# Antibody Fv variants against a Pseudomonas DUF2345 domain-containing protein

Target sequence: MGLAIKHQHDLVAILAAGASLELSAKAKHQHDLVALATAAKTGGSHLTLSDISIKPQHDLIAIATAGKGHVTLRD

Starting Fv, with heavy (H:) and light (L:) chains each numbered sequentially: VH: EVQLVQSGAEVKKPGASVKVSCKASGYDFTDYAIHWVRQAPGQGLEWIGGINIVLGLSIYRRKFQGRVTMTADTSTSTVYMELSSLRSEDTAVYYCARGYRRAFDYWGQGTLVTVSS VL: DVQVTQSPSSLSASVGDRVTITCRSSQSISERFRRRGLSWYLHKPGKAPQLLIYEASKRASGVPDRFSGSGSGTDFTLTISSLQPEDFATYYCMQNANGSFTFGQGTKVEIK

Predicted starting complex, target first:
Amino acid sequence: MGLAIKHQHDLVAILAAGASLELSAKAKHQHDLVALATAAKTGGSHLTLSDISIKPQHDLIAIATAGKGHVTLRD
Amino acid sequence: EVQLVQSGAEVKKPGASVKVSCKASGYDFTDYAIHWVRQAPGQGLEWIGGINIVLGLSIYRRKFQGRVTMTADTSTSTVYMELSSLRSEDTAVYYCARGYRRAFDYWGQGTLVTVSS
Amino acid sequence: DVQVTQSPSSLSASVGDRVTITCRSSQSISERFRRRGLSWYLHKPGKAPQLLIYEASKRASGVPDRFSGSGSGTDFTLTISSLQPEDFATYYCMQNANGSFTFGQGTKVEIK
Repeated sequence: MGLAIKHQHDLVAILAAGASLELSAKAKHQHDLVALATAAKTGGSHLTLSDISIKPQHDLIAIATAGKGHVTLRD
Repeated sequence: EVQLVQSGAEVKKPGASVKVSCKASGYDFTDYAIHWVRQAPGQGLEWIGGINIVLGLSIYRRKFQGRVTMTADTSTSTVYMELSSLRSEDTAVYYCARGYRRAFDYWGQGTLVTVSS
Repeated sequence: DVQVTQSPSSLSASVGDRVTITCRSSQSISERFRRRGLSWYLHKPGKAPQLLIYEASKRASGVPDRFSGSGSGTDFTLTISSLQPEDFATYYCMQNANGSFTFGQGTKVEIK
């Protein structure tokens, strides 16, 4: 299944219901990435975000803070 | 102590619907998602879907999309799974389970649903 | 979709035997994400499944020390160091990834 074509609200529902995802951070707005991290925390799932090297440190901190241990950031 | 107690066995005809309940106790009901898993005779375990209790958001395995609905009632600490347009291959034992650390740590006792003409 | 295969499909063993069951998960999932989403269950007819191992190697609460999980890459194992009478059951691995939960086909452990 192609996760890259799912709308933001579908990805939020997946994470919030407890299913975990690996996603690219490319082409996603910061507020959407923070919302996904929050959904992973709320759902007790895990979100791994790749392609984060172009983001400034304060943006990465905001994502990690929202996820509270339910997010992995990798390049 | 965490418990998930399910409703009793059901016998249904093809084309009908079934609604199975799962009552949780021994923990904060809103802190954990509830998932549904089934096992048809002679088959393995099959995940159906799951629900976030607070947000009421559900996800379903693709093959059940359109036939399954999961709901939660926080006042009774109960999750429901409704499966419609039943077929003989839906005959199975249905389990609810609590999500924890990307696994299912506590399970209900199971509910046998038999679909026969 | 995520593919999960167990081997063997069944085995016969005696009380006291060391038993090893393997689970192969999809290569399309990154290694750490795959490992952190891998769990093992024991299932007896007429009873609810029981979580044995989560995050590939962590023993669930109340699970005896004879059960252990290991593995890396795509290959994971459940080991029962000394089989007991209550361990005759069907064992399942499960992979959580790509927004879903996928069980292996099961391994039936029978008394010899």

All structures and binding effects described here were computed, not measured.

## H:L57V and L:F101A

H:L57V with L:F101A underperformed the starting design in silico. In the starting complex, H:Leu57 in CDR-H2 rested against the target's helical Ala13, and L:Phe101 in CDR-L3 covered target Gly18 and Ala19. Both mutations shortened a hydrophobic side chain, which may have left these small residues poorly covered, but the mutant could not be placed reliably on the target.

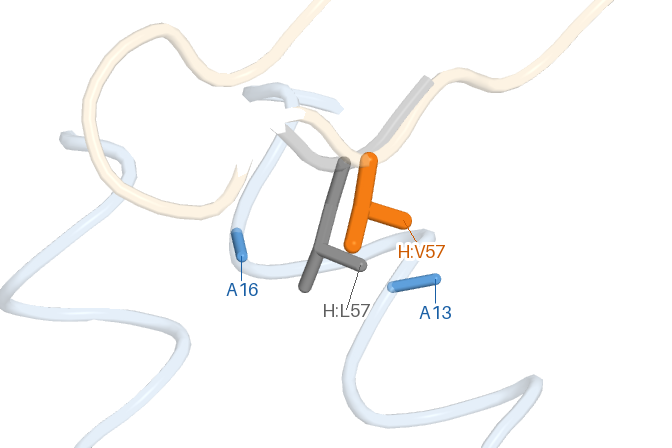
H:L57V overlaid on the starting pose near target Ala13 and Ala16, with the old side chain gray, the new one orange and target residues blue. Throughout, dashed lines are the polar contacts of just the one model drawn; the description keeps to bonds found in a majority of the models.

## H:R102A and L:N98Y

Combining H:R102A with L:N98Y was predicted to strengthen binding greatly, and this mutant became the current lead. H:Arg102 in CDR-H3 had touched and hydrogen-bonded to target Ser20. H:Ala102 instead made a backbone hydrogen bond with target Gly44. Its neighbour H:Arg101 did likewise, while also bonding to the target's Gly69 backbone and lying against His70. In CDR-L3, L:Tyr98 exchanged contact with target Leu3 for Met1 and paired its backbone with Ser20, while L:Ser30 lost a hydrogen bond to target Glu22. Removing the bulky arginine plausibly let CDR-H3 settle closer, although the mutations were not tested separately.

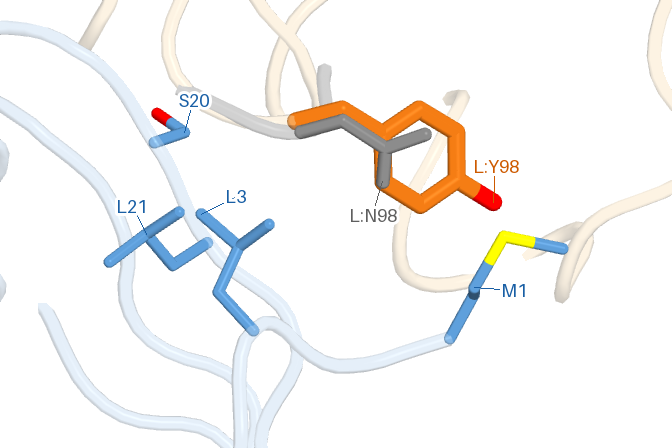
L:N98Y with target Met1, Leu3, Ser20 and Leu21.

## H:R101S and L:Y98L

Predicted affinity was far lower with H:R101S and L:Y98L than in the current lead. No dependable bound arrangement emerged. Serine probably lacked the reach that had taken H:Arg101 to target Gly69 and His70, and leucine removed the ring that had met target Met1. Either change could have contributed.

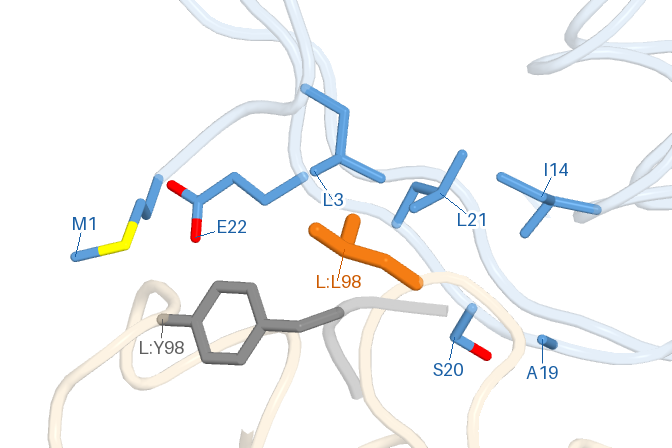
L:Y98L overlaid on the lead's pose, near target Met1, Leu3 and Ser20.

## L:F33L and L:Y98L

The mutant carrying L:F33L and L:Y98L underperformed the current lead in silico by a wide margin. L:Phe33 in CDR-L1 had spanned target Ser20, Leu21 and Glu22, whereas leucine reached only Leu21. L:Leu98 kept the backbone bond to target Ser20 but moved from Met1 to Leu3, and L:Ser30 regained its bond to target Glu22. The shrunken contact at position 33 suggested that a flat ring covered this stretch better than a branched side chain.

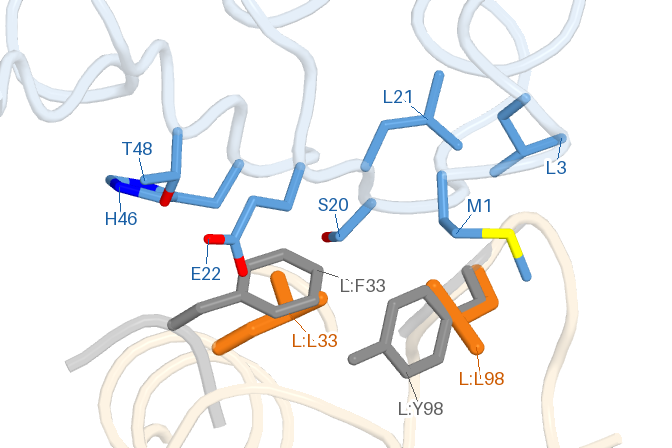
L:F33L and L:Y98L with target Met1, Leu3, Ser20, Leu21 and Glu22.

## H:I51M and L:F101R

H:I51M together with L:F101R was predicted to be severely damaging, and the mutant's position on the target was uncertain. H:Ile51 in CDR-H2 had only grazed target Ala17, while L:Phe101 had sat directly on target Gly18 and Ala19. Placing a charge against that small, uncharged patch seemed the likelier problem.

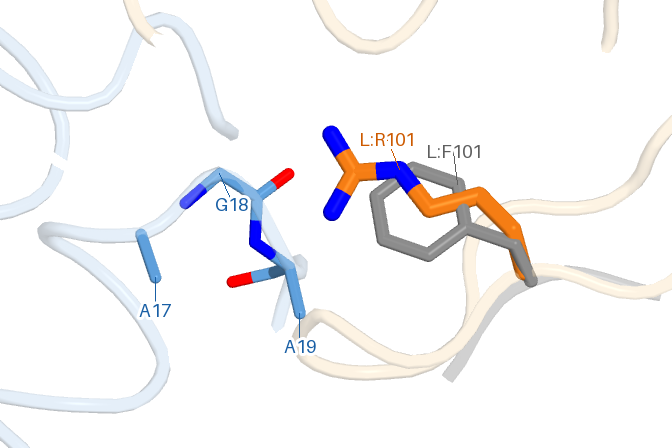
L:F101R superposed on the lead's pose beside target Ala17, Gly18 and Ala19.

## L:R32S and L:F101L

With L:R32S and L:F101L, predicted affinity was higher, and both mutations were carried forward. L:Arg32 in CDR-L1 had brushed target Thr72 and Arg74, and serine stayed only marginally in touch with Thr72. L:Leu101 retained contact with target Ala19 but not Gly18, and H:His35 lost its hydrogen bond to the target's Ala17 backbone. These losses did not explain the improvement. One possibility was relief of charge repulsion between L:Arg32 and target Arg74, with leucine remaining an adequate nonpolar partner for Ala19.

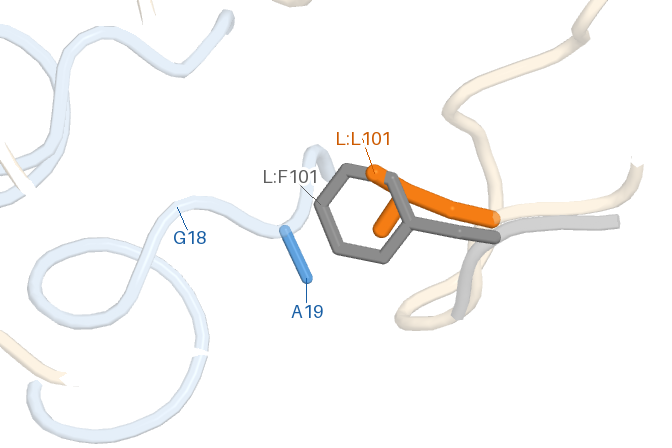
L:F101L beside target Gly18 and Ala19.

## H:S58W and L:Y98F

H:S58W and L:Y98F were predicted to be tolerated, leaving binding about the same, and neither was adopted. H:Trp58 in CDR-H2 only skimmed target Ala13 and Ala17, much as serine had skimmed Ala17. L:Tyr98 lay against target Leu3 in the current lead, and phenylalanine preserved that contact and the backbone bond to Ser20. L:Asn96 added packing against target Ser20. The tyrosine hydroxyl therefore appeared dispensable.

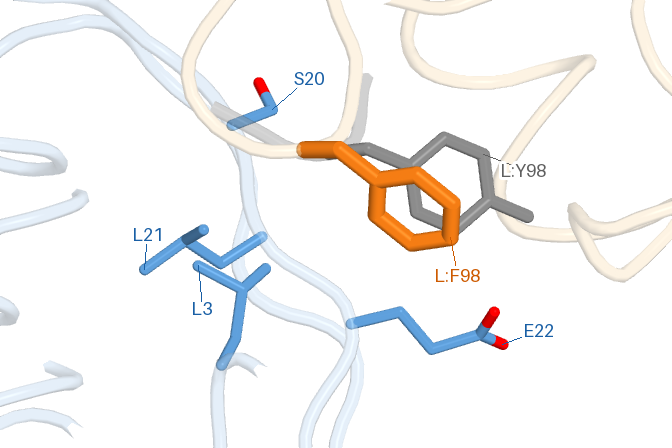
L:Y98F with target Leu3, Ser20, Leu21 and Glu22.

## L:S30Y and L:N96F

Introducing L:S30Y and L:N96F was predicted to weaken binding sharply. In the current lead, L:Ser30 in CDR-L1 touched and hydrogen-bonded to target Arg74. L:Asn96 in CDR-L3 bonded to the target's Gly18 and Ser20 backbone and to the Ser20 side chain. Phenylalanine could not supply those bonds, and either new ring may have crowded the interface, though there was no trustworthy model of the complex to confirm this.

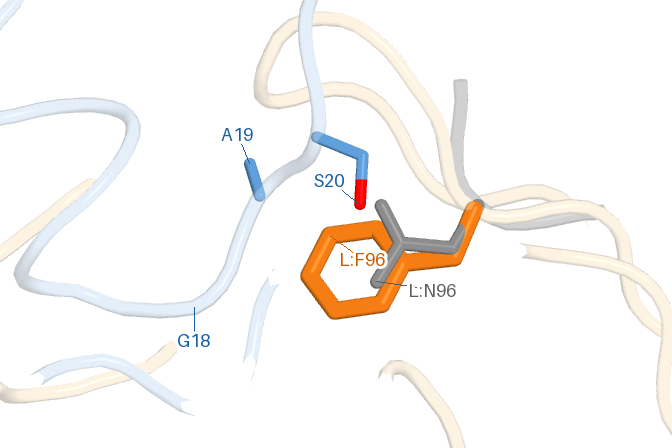
L:N96F overlaid on the lead's pose at target Gly18, Ala19 and Ser20.

## H:R101S and L:S30Q

Pairing H:R101S with L:S30Q lowered predicted affinity. H:Ser101 kept the backbone bond to target Gly44 but lost Gly69 and His70. L:Gln30 gave up target Arg74 without finding a stable partner, and L:Phe33 lifted off target Ser20, Leu21 and Glu22. L:Arg34 formed a salt bridge with target Glu22 but also approached the positive Arg74, while L:Arg36 bonded to target His46. The new polar contacts apparently did not repay the losses in CDR-H3 and CDR-L1.

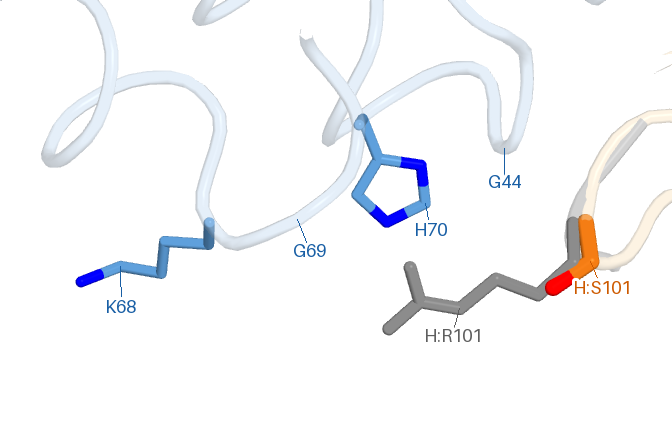
H:R101S with target Gly44, Lys68, Gly69 and His70.

## L:S32R and L:N96D

L:S32R plus L:N96D fell far below the current lead in predicted affinity. The restored L:Arg32 sat close to the like charge of target Arg74, and L:Phe33 again left target Ser20, Leu21 and Glu22. L:Asp96 pressed against target Ala19 and Ser20 and still bonded to Ser20, but no longer to the Gly18 backbone. Charge repulsion and the loss of asparagine's hydrogen-donating amide were both plausible causes.

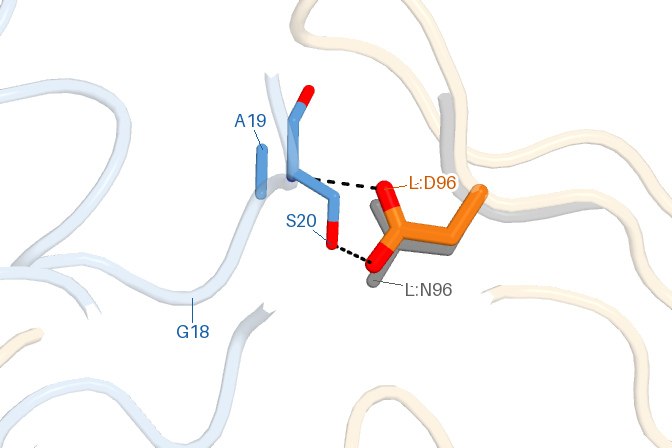
L:N96D beside target Gly18, Ala19 and Ser20.

## H:D31T and L:N96S

The H:D31T and L:N96S mutant underperformed heavily in silico and yielded no reliable binding geometry. H:Asp31 in CDR-H1 had been peripheral, just reaching target Thr42. Suspicion thus fell more on L:Ser96, which was polar but perhaps too short to bridge target Gly18 and Ser20 as asparagine had.

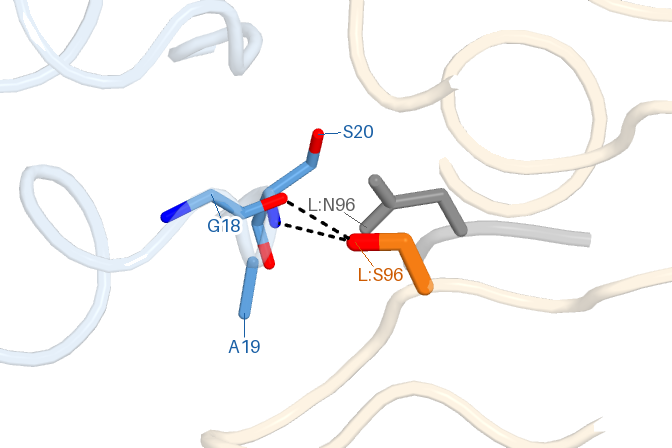
L:N96S with target Gly18, Ala19 and Ser20.

## L:S30G and L:G99A

L:S30G and L:G99A together were predicted to weaken binding. L:Ala99 in CDR-L3 preserved glycine's backbone bond to target Ser20 and added contact with Leu3, and L:Asn96 gained a bond from its backbone to target Ser20. However, L:Gly30 lost target Arg74, and L:Phe33 slipped off target Ser20 and Leu21. Glycine may have loosened CDR-L1, or the added methyl at position 99 may have disturbed the packing nearby.

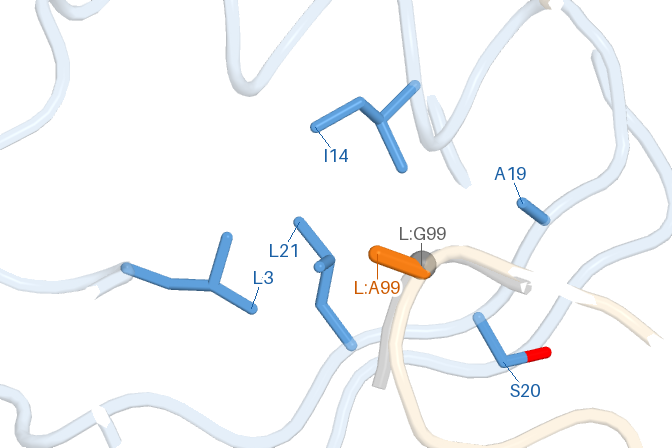
L:G99A among target Leu3, Ile14, Ala19, Ser20 and Leu21.

## H:I59F and L:F33R

For H:I59F with L:F33R, predicted affinity was much lower, and the bound arrangement could not be established. H:Ile59 in CDR-H2 had fitted against target Ile14, Ala17 and Ala19, a nonpolar patch where phenylalanine may have been too large. L:Phe33 had covered target Ser20 through Glu22 and Thr48, and a flexible, charged arginine was probably a poor substitute for its ring.

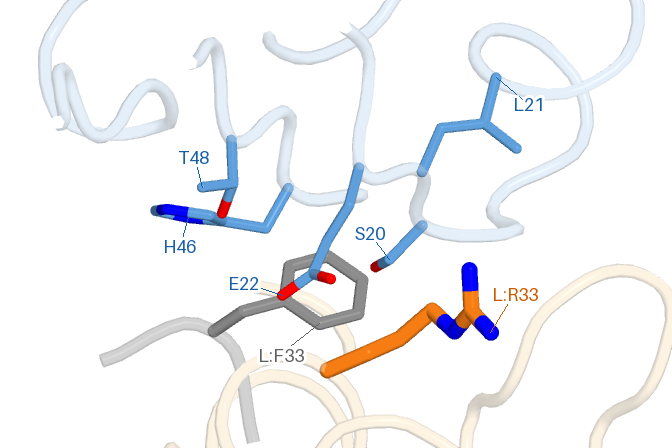
L:F33R superposed on the lead's pose near target Ser20, Leu21, Glu22 and Thr48.

## L:F33H and L:Y98N

The combination of L:F33H and L:Y98N outperformed the current lead in silico and replaced it. L:His33 kept the ring contacts with target Ser20, Leu21, Glu22 and Thr48 and added a hydrogen bond to Thr48. L:Asn98, the starting residue, maintained the contact with target Leu3 and the backbone bond to Ser20. The L:Ser30 backbone also gained a bond to target Glu22. A flat but polar ring seemed well matched to this partly polar strand surface, though histidine's share of the gain was not isolated.

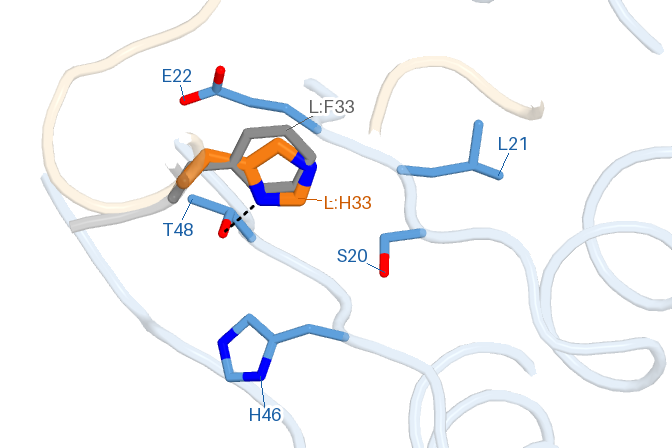
L:F33H with target Ser20, Leu21, Glu22, His46 and Thr48.

## H:R101V and H:A102R

H:R101V alongside H:A102R was predicted to be highly damaging. H:Val101 lost the target's Gly69 and His70 and scarcely reached Gly44. H:Arg102 kept its backbone bond to target Gly44, bonded to Ser20 and leaned on Ser45 and His46. L:Arg36 gained bonds to target His46 and Thr72, while L:Ser30 and L:Asn98 lost packing against target Arg74 and Leu3, respectively. Despite its contacts, arginine at position 102 apparently could not replace arginine at 101.

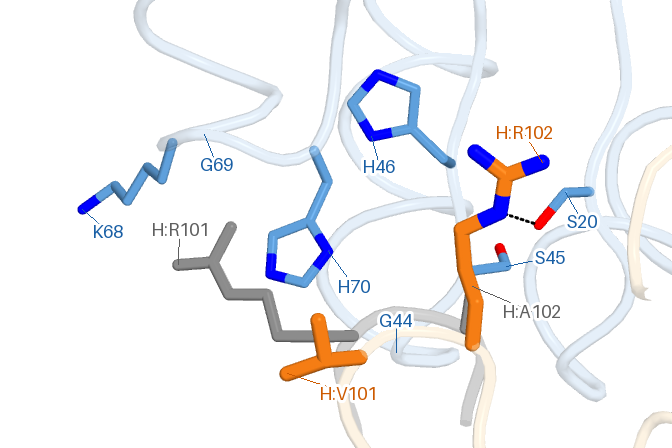
H:R101V and H:A102R with target Ser20, Gly44, His46, Gly69 and His70.

## L:L38F and L:A97S

L:L38F with L:A97S left predicted affinity essentially unchanged, so the current lead was kept. Neither side chain at position 38 in CDR-L1 engaged the target consistently. L:Ser97 in CDR-L3 lightly brushed target Ser20, as alanine had, along with Leu21 and Glu22, and L:Asn98 lost contact with target Leu3. Both mutated positions appeared peripheral.

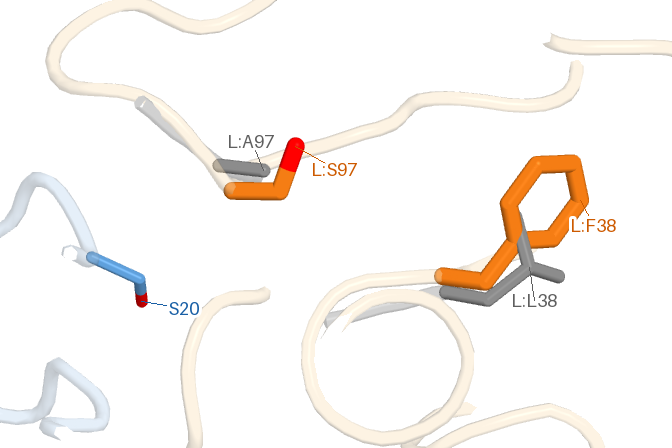
L:A97S and L:L38F, shown with target Ser20.

## The best design and what the target favored

The best design was the lead obtained with L:F33H and L:Y98N, which far outperformed the start in silico. It differed from the start by H:R102A, L:R32S, L:F33H and L:F101L, and its interface was predicted with confidence.

Final sequence: VH: EVQLVQSGAEVKKPGASVKVSCKASGYDFTDYAIHWVRQAPGQGLEWIGGINIVLGLSIYRRKFQGRVTMTADTSTSTVYMELSSLRSEDTAVYYCARGYRAAFDYWGQGTLVTVSS VL: DVQVTQSPSSLSASVGDRVTITCRSSQSISESHRRRGLSWYLHKPGKAPQLLIYEASKRASGVPDRFSGSGSGTDFTLTISSLQPEDFATYYCMQNANGSLTFGQGTKVEIK

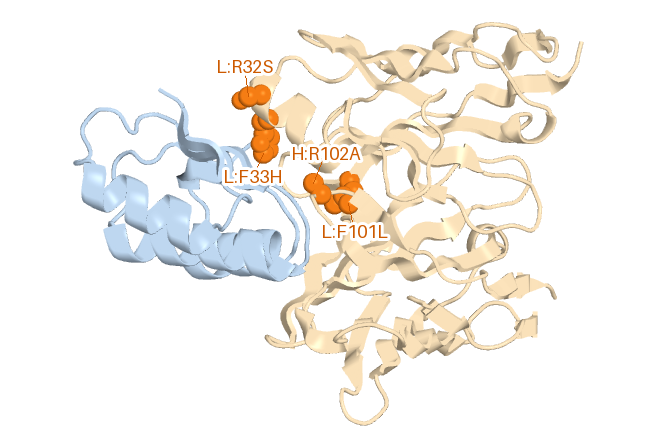
The final complex, with the target pale blue, the binder pale orange and side chains that differ from the start as orange spheres.

Because mutations always came in pairs, preferences at single positions remained inferences. The predictions favored a CDR-L3 that gripped the target's Gly18 to Ser20 loop through the amide of L:Asn96, the backbones of L:Asn98 and L:Gly99, and a medium-sized hydrophobe such as L:Leu101. Position 98 accepted asparagine, tyrosine or phenylalanine, though both leucine mutants fared poorly.

In CDR-L1, they favored a ring across target Ser20 to Glu22, preferably L:His33 with its bond to target Thr48, supported by the small, polar L:Ser30 and L:Ser32. In CDR-H3, they favored the long H:Arg101 reaching target Gly69 and His70 beside the small H:Ala102, with backbone bonds to target Gly44. H:Leu57 and H:Ile59 supplied aliphatic cover for the target helix around Ala13 to Ala17, where the unvaried H:Asn52 bonded to the Ala16 backbone.

The predictions disfavored mutants that replaced L:Asn96, L:Ser30 or H:Arg101, removed the ring at light-chain position 33, put alanine or arginine in place of L:Leu101, restored H:Arg102, or brought positive charge near target Arg74.